# An antibody Fv against the ribonuclease P protein

The binder covers a surface of the ribonuclease P protein component from Candidatus Paracaedibacteraceae made up of parts of two helices, the loop following the first of them, and the nearby N-terminus. Nonpolar side chains lie here among glutamates and basic residues. All structures and binding effects below come from computer prediction, with nothing measured in the laboratory.

Target sequence: MLRRLTKRKEFIKVAQDGVYCPAATLIVQLLIPCSIEETTGIGFTASRRVGNAVRRNRAKRRLREIVRLILPELAIPNCDIVIIAKAATVDAPFENLKRDFAYALRKCMKEATK

Starting Fv: VH: QVQLVQSGAEVKKPGSSVKVSCKASGGNISYLTISWVRQAPGQGLEWMGWIIRLLEMKNYAQKFQGRVIITADESSNTAYMELNSLKSEDTAVYYCAKAPGYKDGASGRGFGGAFDIWGQGTMVTVSS VL: DIVLTQTPLSLPVSLGDQASISCRSSQSLLQSNGNTNLHWYLQKPGQSPKLLIYKVSNRFSGVPDRFSGSGSGTDFTLKISRVEAEDLGVYFCSQWLSSNTGTFGAGTKLELK

Predicted structure:
């Protein structure tokens, strides 16, 4: 069961203590071990650089769909994951979002497990 | 619910190669962690290697490094294990197996050697 | 290169008996994070192995509570409180101290007297 990050302190901890891996249409931050318990946490952020509230909500919705499709089947260490939207997240082809998530996650995992 | 179906039995001569397939259904092969494990007649189990296609990650057991190639093809939803320079001691049943994911009830503790779904096995016989 | 030694190699039982199977590791399986990747499988004749217990003591989904695992360090035990006919077969322990490679025990055959 995946946990949702909702509190500011959870996002700050991942940003401060985790690894950071940008891609063209999104950014992944990853913290191993997860901050609270043996349950992977997932969070989504979109700043004003993404656009207005409608565009930020669209970006987050698209990122949630990618995670819903990919993450439940993975067998990776329990971790906290934050996916940061970029302006490109709003309108990029969905396949590009999936490719970029896979790339950024791979880079984060390699860095976090050195 | 994921199922893994393997290709049929093979008889090979020493020095040749074999490529065993493992087709997934009920899941996407690219998202699974697929391991290959073999069992010689009357013997125990021996891990050979694993792949996570989505993350472009793979690893091979030292014993098989240089002889084994593990791949996965997204379009056919199939993983493959190729073993080269076959010897008689390579006669075994070859299994593909997946690690449990977050949805399978086990914690996502990464690739730790637990395998919840196994293929039916492929007998490979190497004889002259 | 970690050797898992299972005892006994053959365990004759009557239905309803308690059964106990030992797995001993050539070195400690305790990791620095407190985890121990020691797992148990059952392989019935003509079938693939099935996961029973993961990480020493956790029953996998659908495994009856008559199965329990225990142990630490180098010594581990699988117990079956009341053996049923469906429990017959070969039991394997496995370990993954590091992410690079794992090993299996040679197996314990649980069979009727």
């Amino acid at each position: 069961m995946l946990r949702r990050l909702t509190k500011r302190k959870e996002f700050i901890k991942v940003a401060q203590d985790g690894v950071y891996c940008p891609a063209a249409t999104l950014i992944v931050q990853l913290l191993i071990p997860c901050s609270i318990e043996e349950t992977t946490g997932i969070g989504f952020t979109a700043s004003r650089r993404v656009g207005n509230a409608v565009r930020r909500n669209r970006a987050k919705r698209r990122l949630r769909e990618i995670v819903r499709l990919i993450l439940p089947e993975l067998a990776i260490p329990n971790c906290d994951i934050v996916i940061i939207a970029k302006a490109a997240t709003v309108d990029a082809p969905f396949e590009n979002l999936k490719r970029d998530f896979a790339y950024a996650l791979r880079k984060c995992m390699k860095e976090a497990t050195k | 619910q994921v199922q893994l179906v393997q290709s049929g039995a093979e008889v090979k001569k020493p020095g040749s190669s074999v490529k065993v397939s493992c087709k997934a259904s009920g899941g996407n092969i690219s998202y699974l962690t697929i391991s290959w494990v073999r069992q010689a007649p009357g013997q125990g189990l021996e891990w050979m290697g694993w792949i996570i296609r989505l993350l472009e990650m793979k690893n091979y057991a030292q014993k098989f490094q240089g002889r084994v190639i593990i791949t996965a093809d997204e379009s056919s939803n199939t993983a493959y294990m190729e073993l080269n320079s076959l010897k008689s001691e390579d006669t075994a049943v070859y299994y593909c197996a997946k690690a449990p994911g977050y949805k399978d009830g086990a914690s996502g503790r990464g690739f730790g050697g637990a395998f919840d779904i196994w293929g039916q096995g492929t007998m490979v016989t190497v004889s002259s | 290169d970690i050797v898992l030694t299972q005892t006994p190699l053959s365990l004759p039982v009557s239905l309803g008996d308690q059964a106990s199977i030992s797995c001993r590791s050539s070195q400690s399986l305790l990791q620095s994070n407190g985890n121990t990747n020691l797992h148990w499988y059952l392989q019935k004749p003509g079938q693939s192995p099935k996961l029973l217990i993961y990480k020493v003591s956790n029953r996998f989904s659908g495994v009856p509570d008559r199965f329990s695992g225990s142990g630490s360090g180098t010594d581990f035990t699988l117990k079956i409180s009341r053996v049923e006919a469906e429990d017959l077969g070969v039991y394997f322990c496995s370990q993954w101290l590091s992410s690079n490679t794992g090993t299996f025990g040679a197996g314990t055959k649980l069979e009727l007297k």

Binder residues are marked VH or VL, and unmarked residues belong to the target. Numbering is sequential along each chain. Each trial mutates the best design so far and is compared with it.

## Trial 1: VH N28F, T33Y and Y102R

In CDR-H1, VH Asn28 has no lasting contact and VH Thr33 grazes Ala75. VH Tyr102, in CDR-H3, lies against Leu2, Thr40, Leu71, Pro72 and Ile76, with hydrogen bonds to Thr40 and the loop backbone.

The variant is predicted to bind much more weakly, and no reliable pose emerges. Placing a charge among nonpolar side chains is a plausible cause, though the other mutations may contribute.

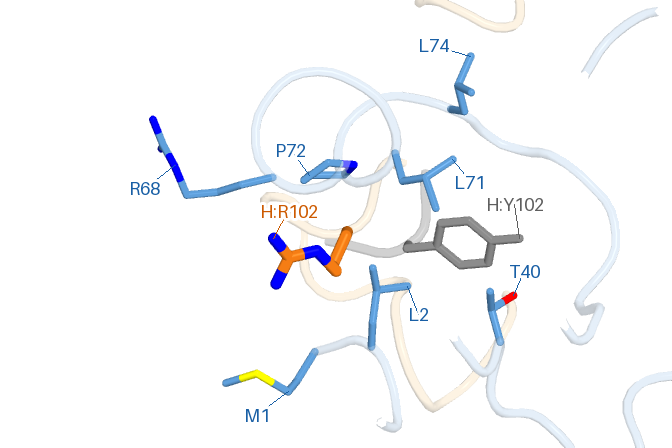
VH Y102R near Leu2, Thr40 and Leu71, with the old side chain gray, the new one orange and target residues blue. These views use one predicted model apiece and draw its polar contacts as dashes; some don't hold up in repeat predictions, and the text doesn't count them.

## Trial 2: VH L54Y and L55V

These CDR-H2 leucines face the C-terminal helix: VH Leu54 touches Ala102 and the loop's Leu74, while VH Leu55 touches Leu105 and Arg106.

Predicted binding is far weaker, with the binder's placement uncertain. Tyrosine may crowd its site, or valine may be too short to reach the helix.

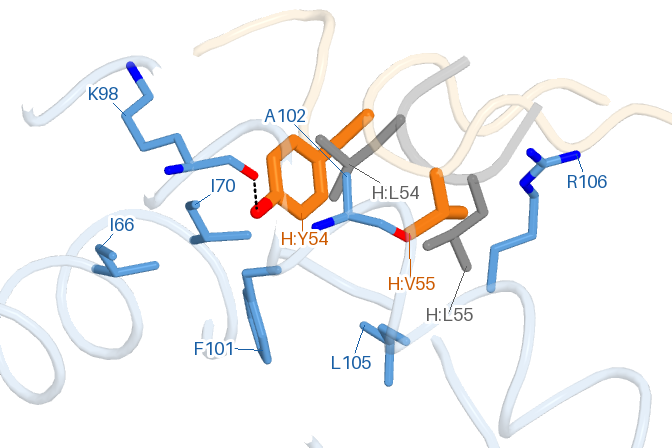
VH L54Y and L55V beside Ile70, Ala102, Leu105 and Arg106.

## Trial 3: VH Y31G

VH Tyr31 rests its ring on Ile70 and Glu73, and glycine removes the side chain entirely.

This mutation alone is predicted to weaken binding greatly and leaves no dependable pose. The ring probably anchors CDR-H1, and glycine may also make the loop too flexible.

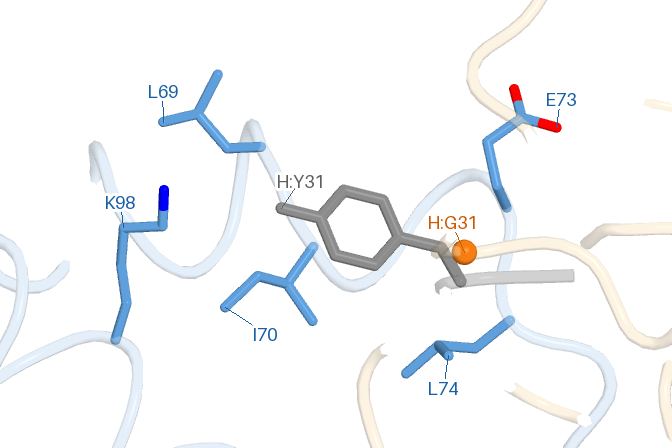
VH Y31G with Leu69, Ile70 and Glu73.

## Trial 4: VH N28S and Y102R

VH Asn28 makes no persistent contact, whereas VH Tyr102 nestles between Leu2, Leu71 and their neighbours.

The pair is expected to bind far more weakly, again without a trustworthy pose. Arginine is the mutation shared with trial 1, strengthening the suspicion that this site resists charge, though it is never tested alone.

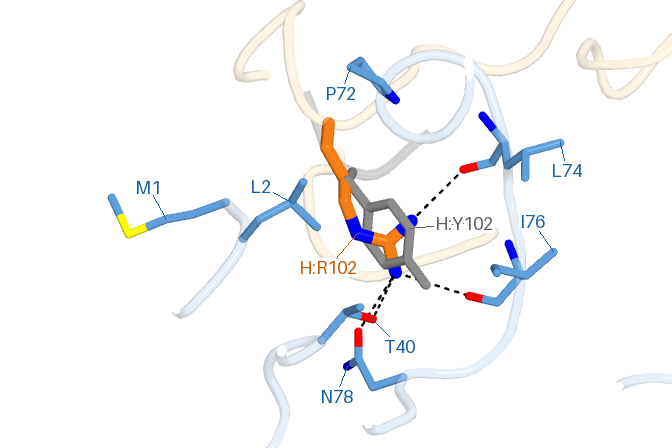
VH Y102R among Leu2, Thr40, Pro72 and Leu74.

## Trial 5: VH G27S and E56Y

VH Gly27, in CDR-H1, has no regular partner. VH Glu56, in CDR-H2, lies against Arg106.

The model predicts weaker binding. VH Ser27 reaches Glu73, but VH Tyr56 only brushes Arg106. Losing an acid beside that positive charge may outweigh the new contact.

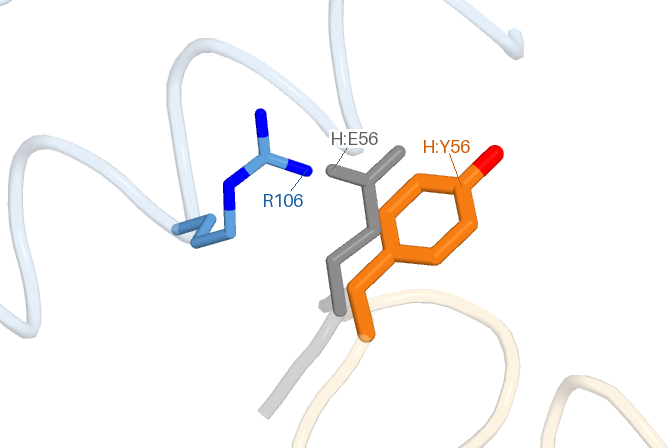
VH E56Y next to Arg106.

## Trial 6: VH A114L and VL L38F

Neither VH Ala114 in CDR-H3 nor VL Leu38 in CDR-L1 keeps contact with the target.

The variant is predicted to bind more tightly, and both mutations are carried forward. Neither new side chain settles on the target, but VH Phe111 now meets Pro77. The larger residues may brace CDR-H3 from behind, an indirect effect that cannot be assigned to either one.

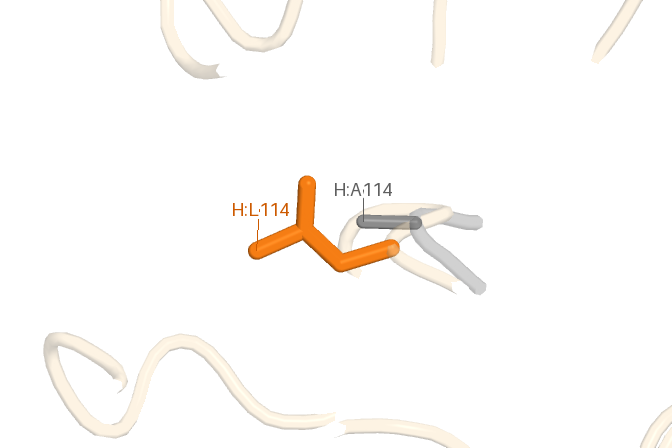
VH A114L, with no target residue close enough to be drawn.

## Trial 7: VH L55Q and G101H

VH Leu55 sits on Leu105 and Arg106, while VH Gly101, in CDR-H3, skims Pro72, Glu73 and Leu74.

Much weaker binding is predicted, in a different pose. VH Gln55 hydrogen-bonds to Gln29 and touches Ile84, and VH His101 grazes Tyr20. A polar group against the helix, or added bulk against the loop, may make the original site unfavorable.

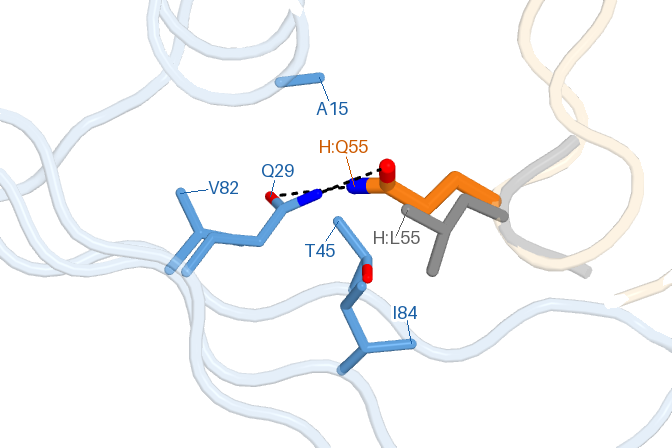
VH L55Q near Gln29 and Ile84, with the old binder laid onto the new pose.

## Trial 8: VH T33I and L54F

VH Thr33 only just reaches Ala75, and VH Leu54 fits between Leu74 and Ala102.

This design is predicted to bind more weakly. VH Ile33 presses on Ala75, VH Phe54 adds Ile70, and VH Tyr31 and VH Met57 gain contacts too. However, VH Leu32 leaves Glu73, and VH Tyr102 loses its Ile76 contact and its backbone bond to Leu74. The extra bulk seems to shift the binder at the expense of CDR-H3.

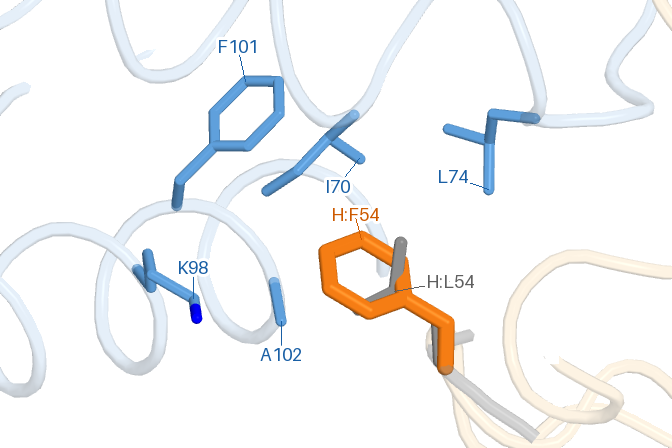
VH L54F with Ile70, Leu74 and Ala102.

## Trial 9: VH L55H and S107K

VH Leu55 covers Leu105 and Arg106, while VH Ser107, in CDR-H3, has no stable contact.

Predicted affinity falls sharply, and the model cannot place the binder with confidence. Histidine's polar ring may suit the helix poorly, although the added lysine could also be responsible.

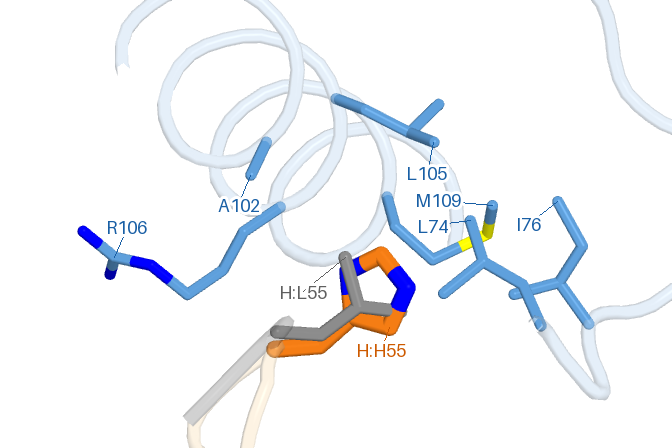
VH L55H facing Leu105, Arg106 and Met109.

## Trial 10: VH Y102P

VH Tyr102 currently contacts Leu2, Thr40, Leu71 and Ile76. It hydrogen-bonds to Thr40 and, through its backbone, to Pro72 and Leu74.

Proline is predicted to bind more tightly and joins the best design so far. VH Pro102 lies against Leu2 and Pro72 and forms a backbone hydrogen bond with Met1. Elsewhere, VH Tyr31 reaches Leu69, VH Thr33 bonds to the Ala75 backbone, and the VH Glu56 backbone bonds to Lys110. A compact, rigid ring may shape CDR-H3 so that the other loops seat better.

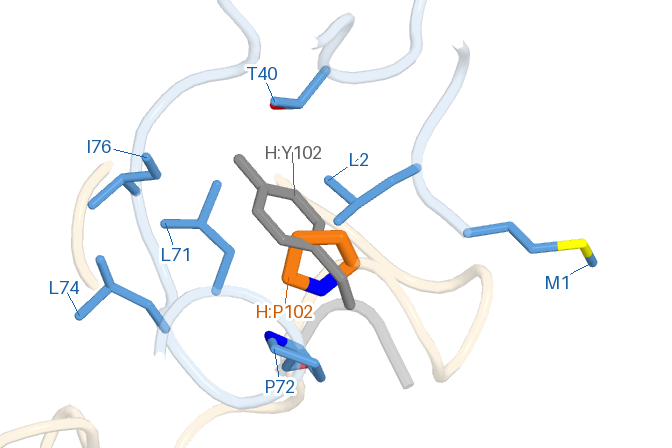
VH Y102P with Met1, Leu2, Thr40 and Pro72.

## Trial 11: VH L55Q, P102T and D104W

VH Leu55 now spans Leu105, Arg106 and Met109. VH Pro102 engages Met1, Leu2 and Pro72, and VH Asp104 sits near the like-charged Glu73.

The prediction is for far weaker binding, with no credible pose. Two nonpolar contact residues turn polar at once, which may be the cause, and tryptophan's own effect cannot be separated out.

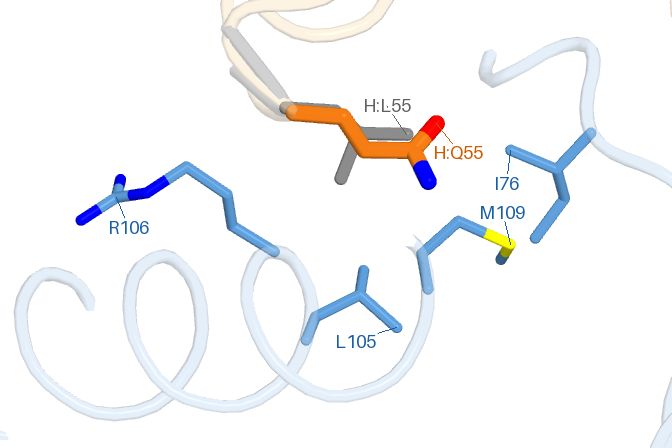
VH L55Q near Leu105, Arg106 and Met109, with the variant laid onto the earlier design's pose.

## Trial 12: VH A99F and S107Q

Both CDR-H3 residues make only glancing contacts, VH Ala99 with Glu73 and Ala75, and VH Ser107 with Asn78.

Together the mutations are predicted to weaken binding. VH Phe99 leans on Ala75, VH Gln107 finds no steady partner, and VH Phe111 loses a contact with Thr113. A large ring at the base of CDR-H3 may push the loop out of position.

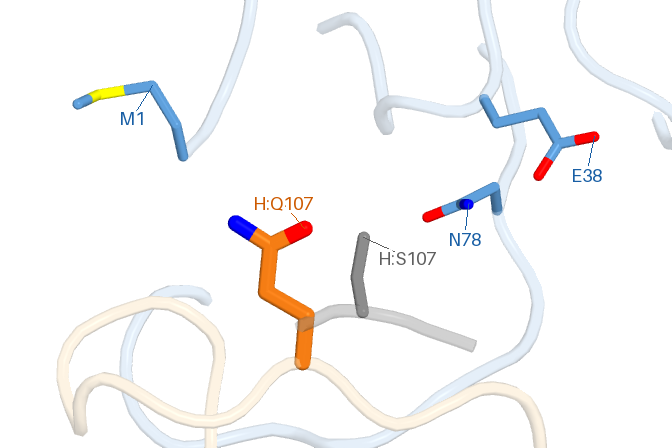
VH S107Q near Met1, Glu38 and Asn78.

## Trial 13: VH I52L, S107R and G110M

VH Ile52, in CDR-H2, lightly touches Leu74 and Ala75. VH Ser107 grazes Asn78, and VH Gly110 skims Ala75, Ile76 and Pro77.

The variant is predicted to bind much more weakly, although every new side chain finds a partner. VH Leu52 meets Leu74, VH Arg107 touches Glu38 and bonds to its backbone, and VH Met110 reaches Pro77 and Met109. Meanwhile, the contacts gained in trial 10 with Leu69, Ala75 and Lys110 disappear. Bulk in CDR-H3 may be levering the other loops away.

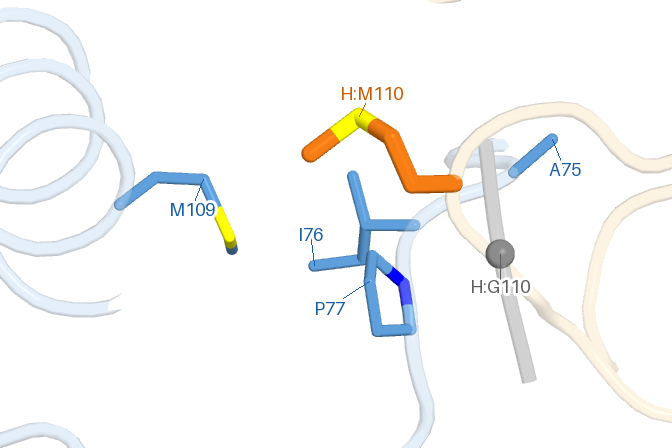
VH G110M beside Ala75, Ile76, Pro77 and Met109.

## Trial 14: VH I52L, D104H and S107G

VH Ile52 sits loosely by Leu74 and Ala75, VH Asp104 puts negative charge near Glu73, and VH Ser107 brushes Asn78.

Tighter binding is predicted, and all three mutations are kept. VH His104 touches and hydrogen-bonds to Glu73 and makes a backbone bond with Met1. VH Leu52 rests on Leu74, while VH Gly107 still only grazes Asn78. VH Pro102 adds Leu71 and a backbone bond with Leu2, and VH Gly108 bonds to the Asn78 backbone, though VH Thr33 loses its bond to Ala75.

Replacing repulsion with a hydrogen bond is a likely contributor, but no mutation is isolated. Since VH Leu52 is tolerated here, suspicion in trial 13 falls on its companions.

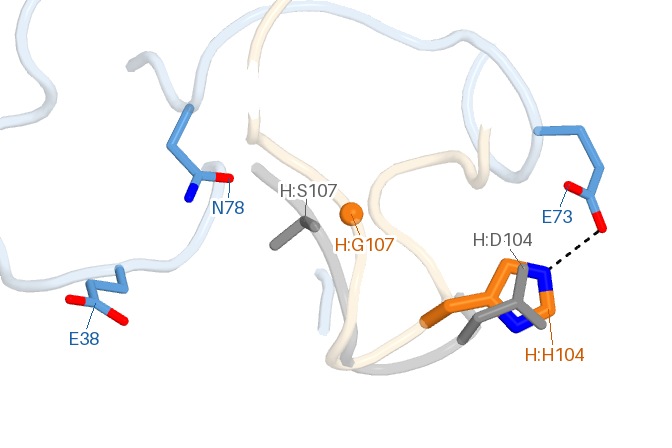
VH D104H and S107G with Glu38, Glu73 and Asn78.

## Trial 15: VH F111M

VH Phe111, in CDR-H3, lies across Ile76, Pro77 and Met109.

Predicted binding is essentially unchanged, and phenylalanine stays. VH Met111 retains Pro77 and Met109 but not Ile76. VH Met57 gains Met109, while VH His104 loses its bond to Met1. This patch appears to need nonpolar bulk without requiring an aromatic ring.

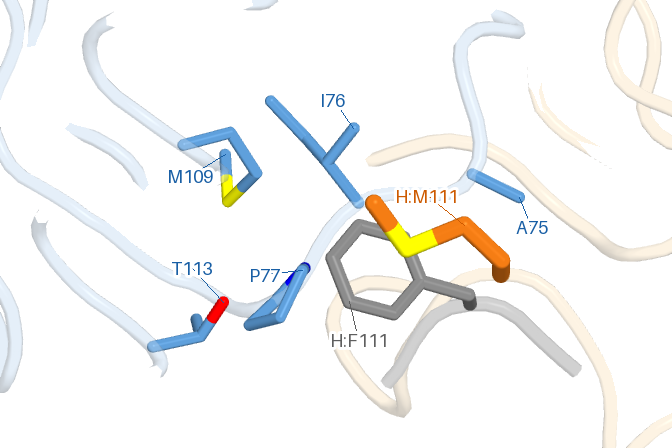
VH F111M against Ile76, Pro77 and Met109.

## Trial 16: VH Y31P, P100I and P102A

VH Tyr31 covers Leu69 and Ile70, and VH Pro100 grazes Glu73 and Ala75. VH Pro102 contacts Leu2, Thr40, Leu71, Pro72 and Leu74, with backbone bonds to Met1 and Leu2.

The model predicts far weaker binding. VH Pro31 touches Leu74 instead, VH Ile100 skims Ala75, and VH Ala102 makes only backbone bonds, to Pro72 and Leu74. VH His104 loses both Met1 and Glu73. Removing the tyrosine ring and loosening CDR-H3 probably both matter.

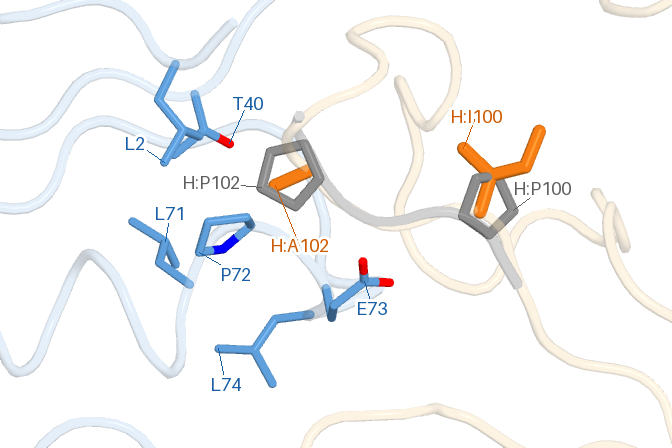
VH P102A and P100I near Leu2, Leu71, Pro72 and Glu73.

## What this target wants from a binder

The best design overall comes from trial 14 and carries VH I52L, Y102P, D104H, S107G and A114L with VL L38F. It is predicted to bind much more tightly than the starting Fv, with a confidently modelled interface.

Final Fv: VH: QVQLVQSGAEVKKPGSSVKVSCKASGGNISYLTISWVRQAPGQGLEWMGWILRLLEMKNYAQKFQGRVIITADESSNTAYMELNSLKSEDTAVYYCAKAPGPKHGAGGRGFGGLFDIWGQGTMVTVSS VL: DIVLTQTPLSLPVSLGDQASISCRSSQSLLQSNGNTNFHWYLQKPGQSPKLLIYKVSNRFSGVPDRFSGSGSGTDFTLKISRVEAEDLGVYFCSQWLSSNTGTFGAGTKLELK

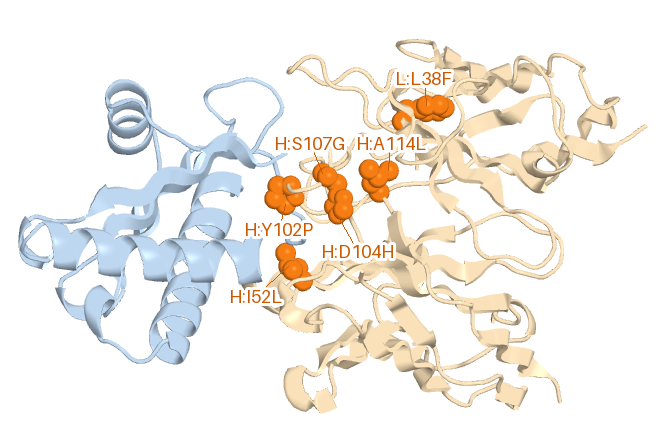
The whole final complex, with the target pale blue, the binder pale orange and side chains that differ from the start as orange spheres.

The predictions favor nonpolar side chains that fit closely. Single mutations give the clearest evidence: tyrosine over glycine at VH 31 against Ile70, proline over tyrosine at VH 102 beside Leu2 and Pro72, and either phenylalanine or methionine at VH 111 over Pro77 and Met109. Combined mutations suggest leucines at VH 52, 54 and 55 against Leu74 and the C-terminal helix, with VH Leu114 and VL Phe38 as possible support behind the interface.

Charged target residues appear to want complementary partners. In the final model, Glu73 forms salt bridges with VH Lys98 and VH Lys103 and a hydrogen bond with VH His104, although VH Asp116 remains nearby. Arg106 pairs with VH Glu56, and Glu38 with VL Lys55.

The predictions argue against arginine at VH 102, polar replacements at VH 55, aromatic rings at VH 54, and large side chains at VH 99, 101, 107 and 110, though each was tried only in combination. They favor a compact CDR-H3 whose backbone can hydrogen-bond to Met1, Leu2, Pro72 and Asn78.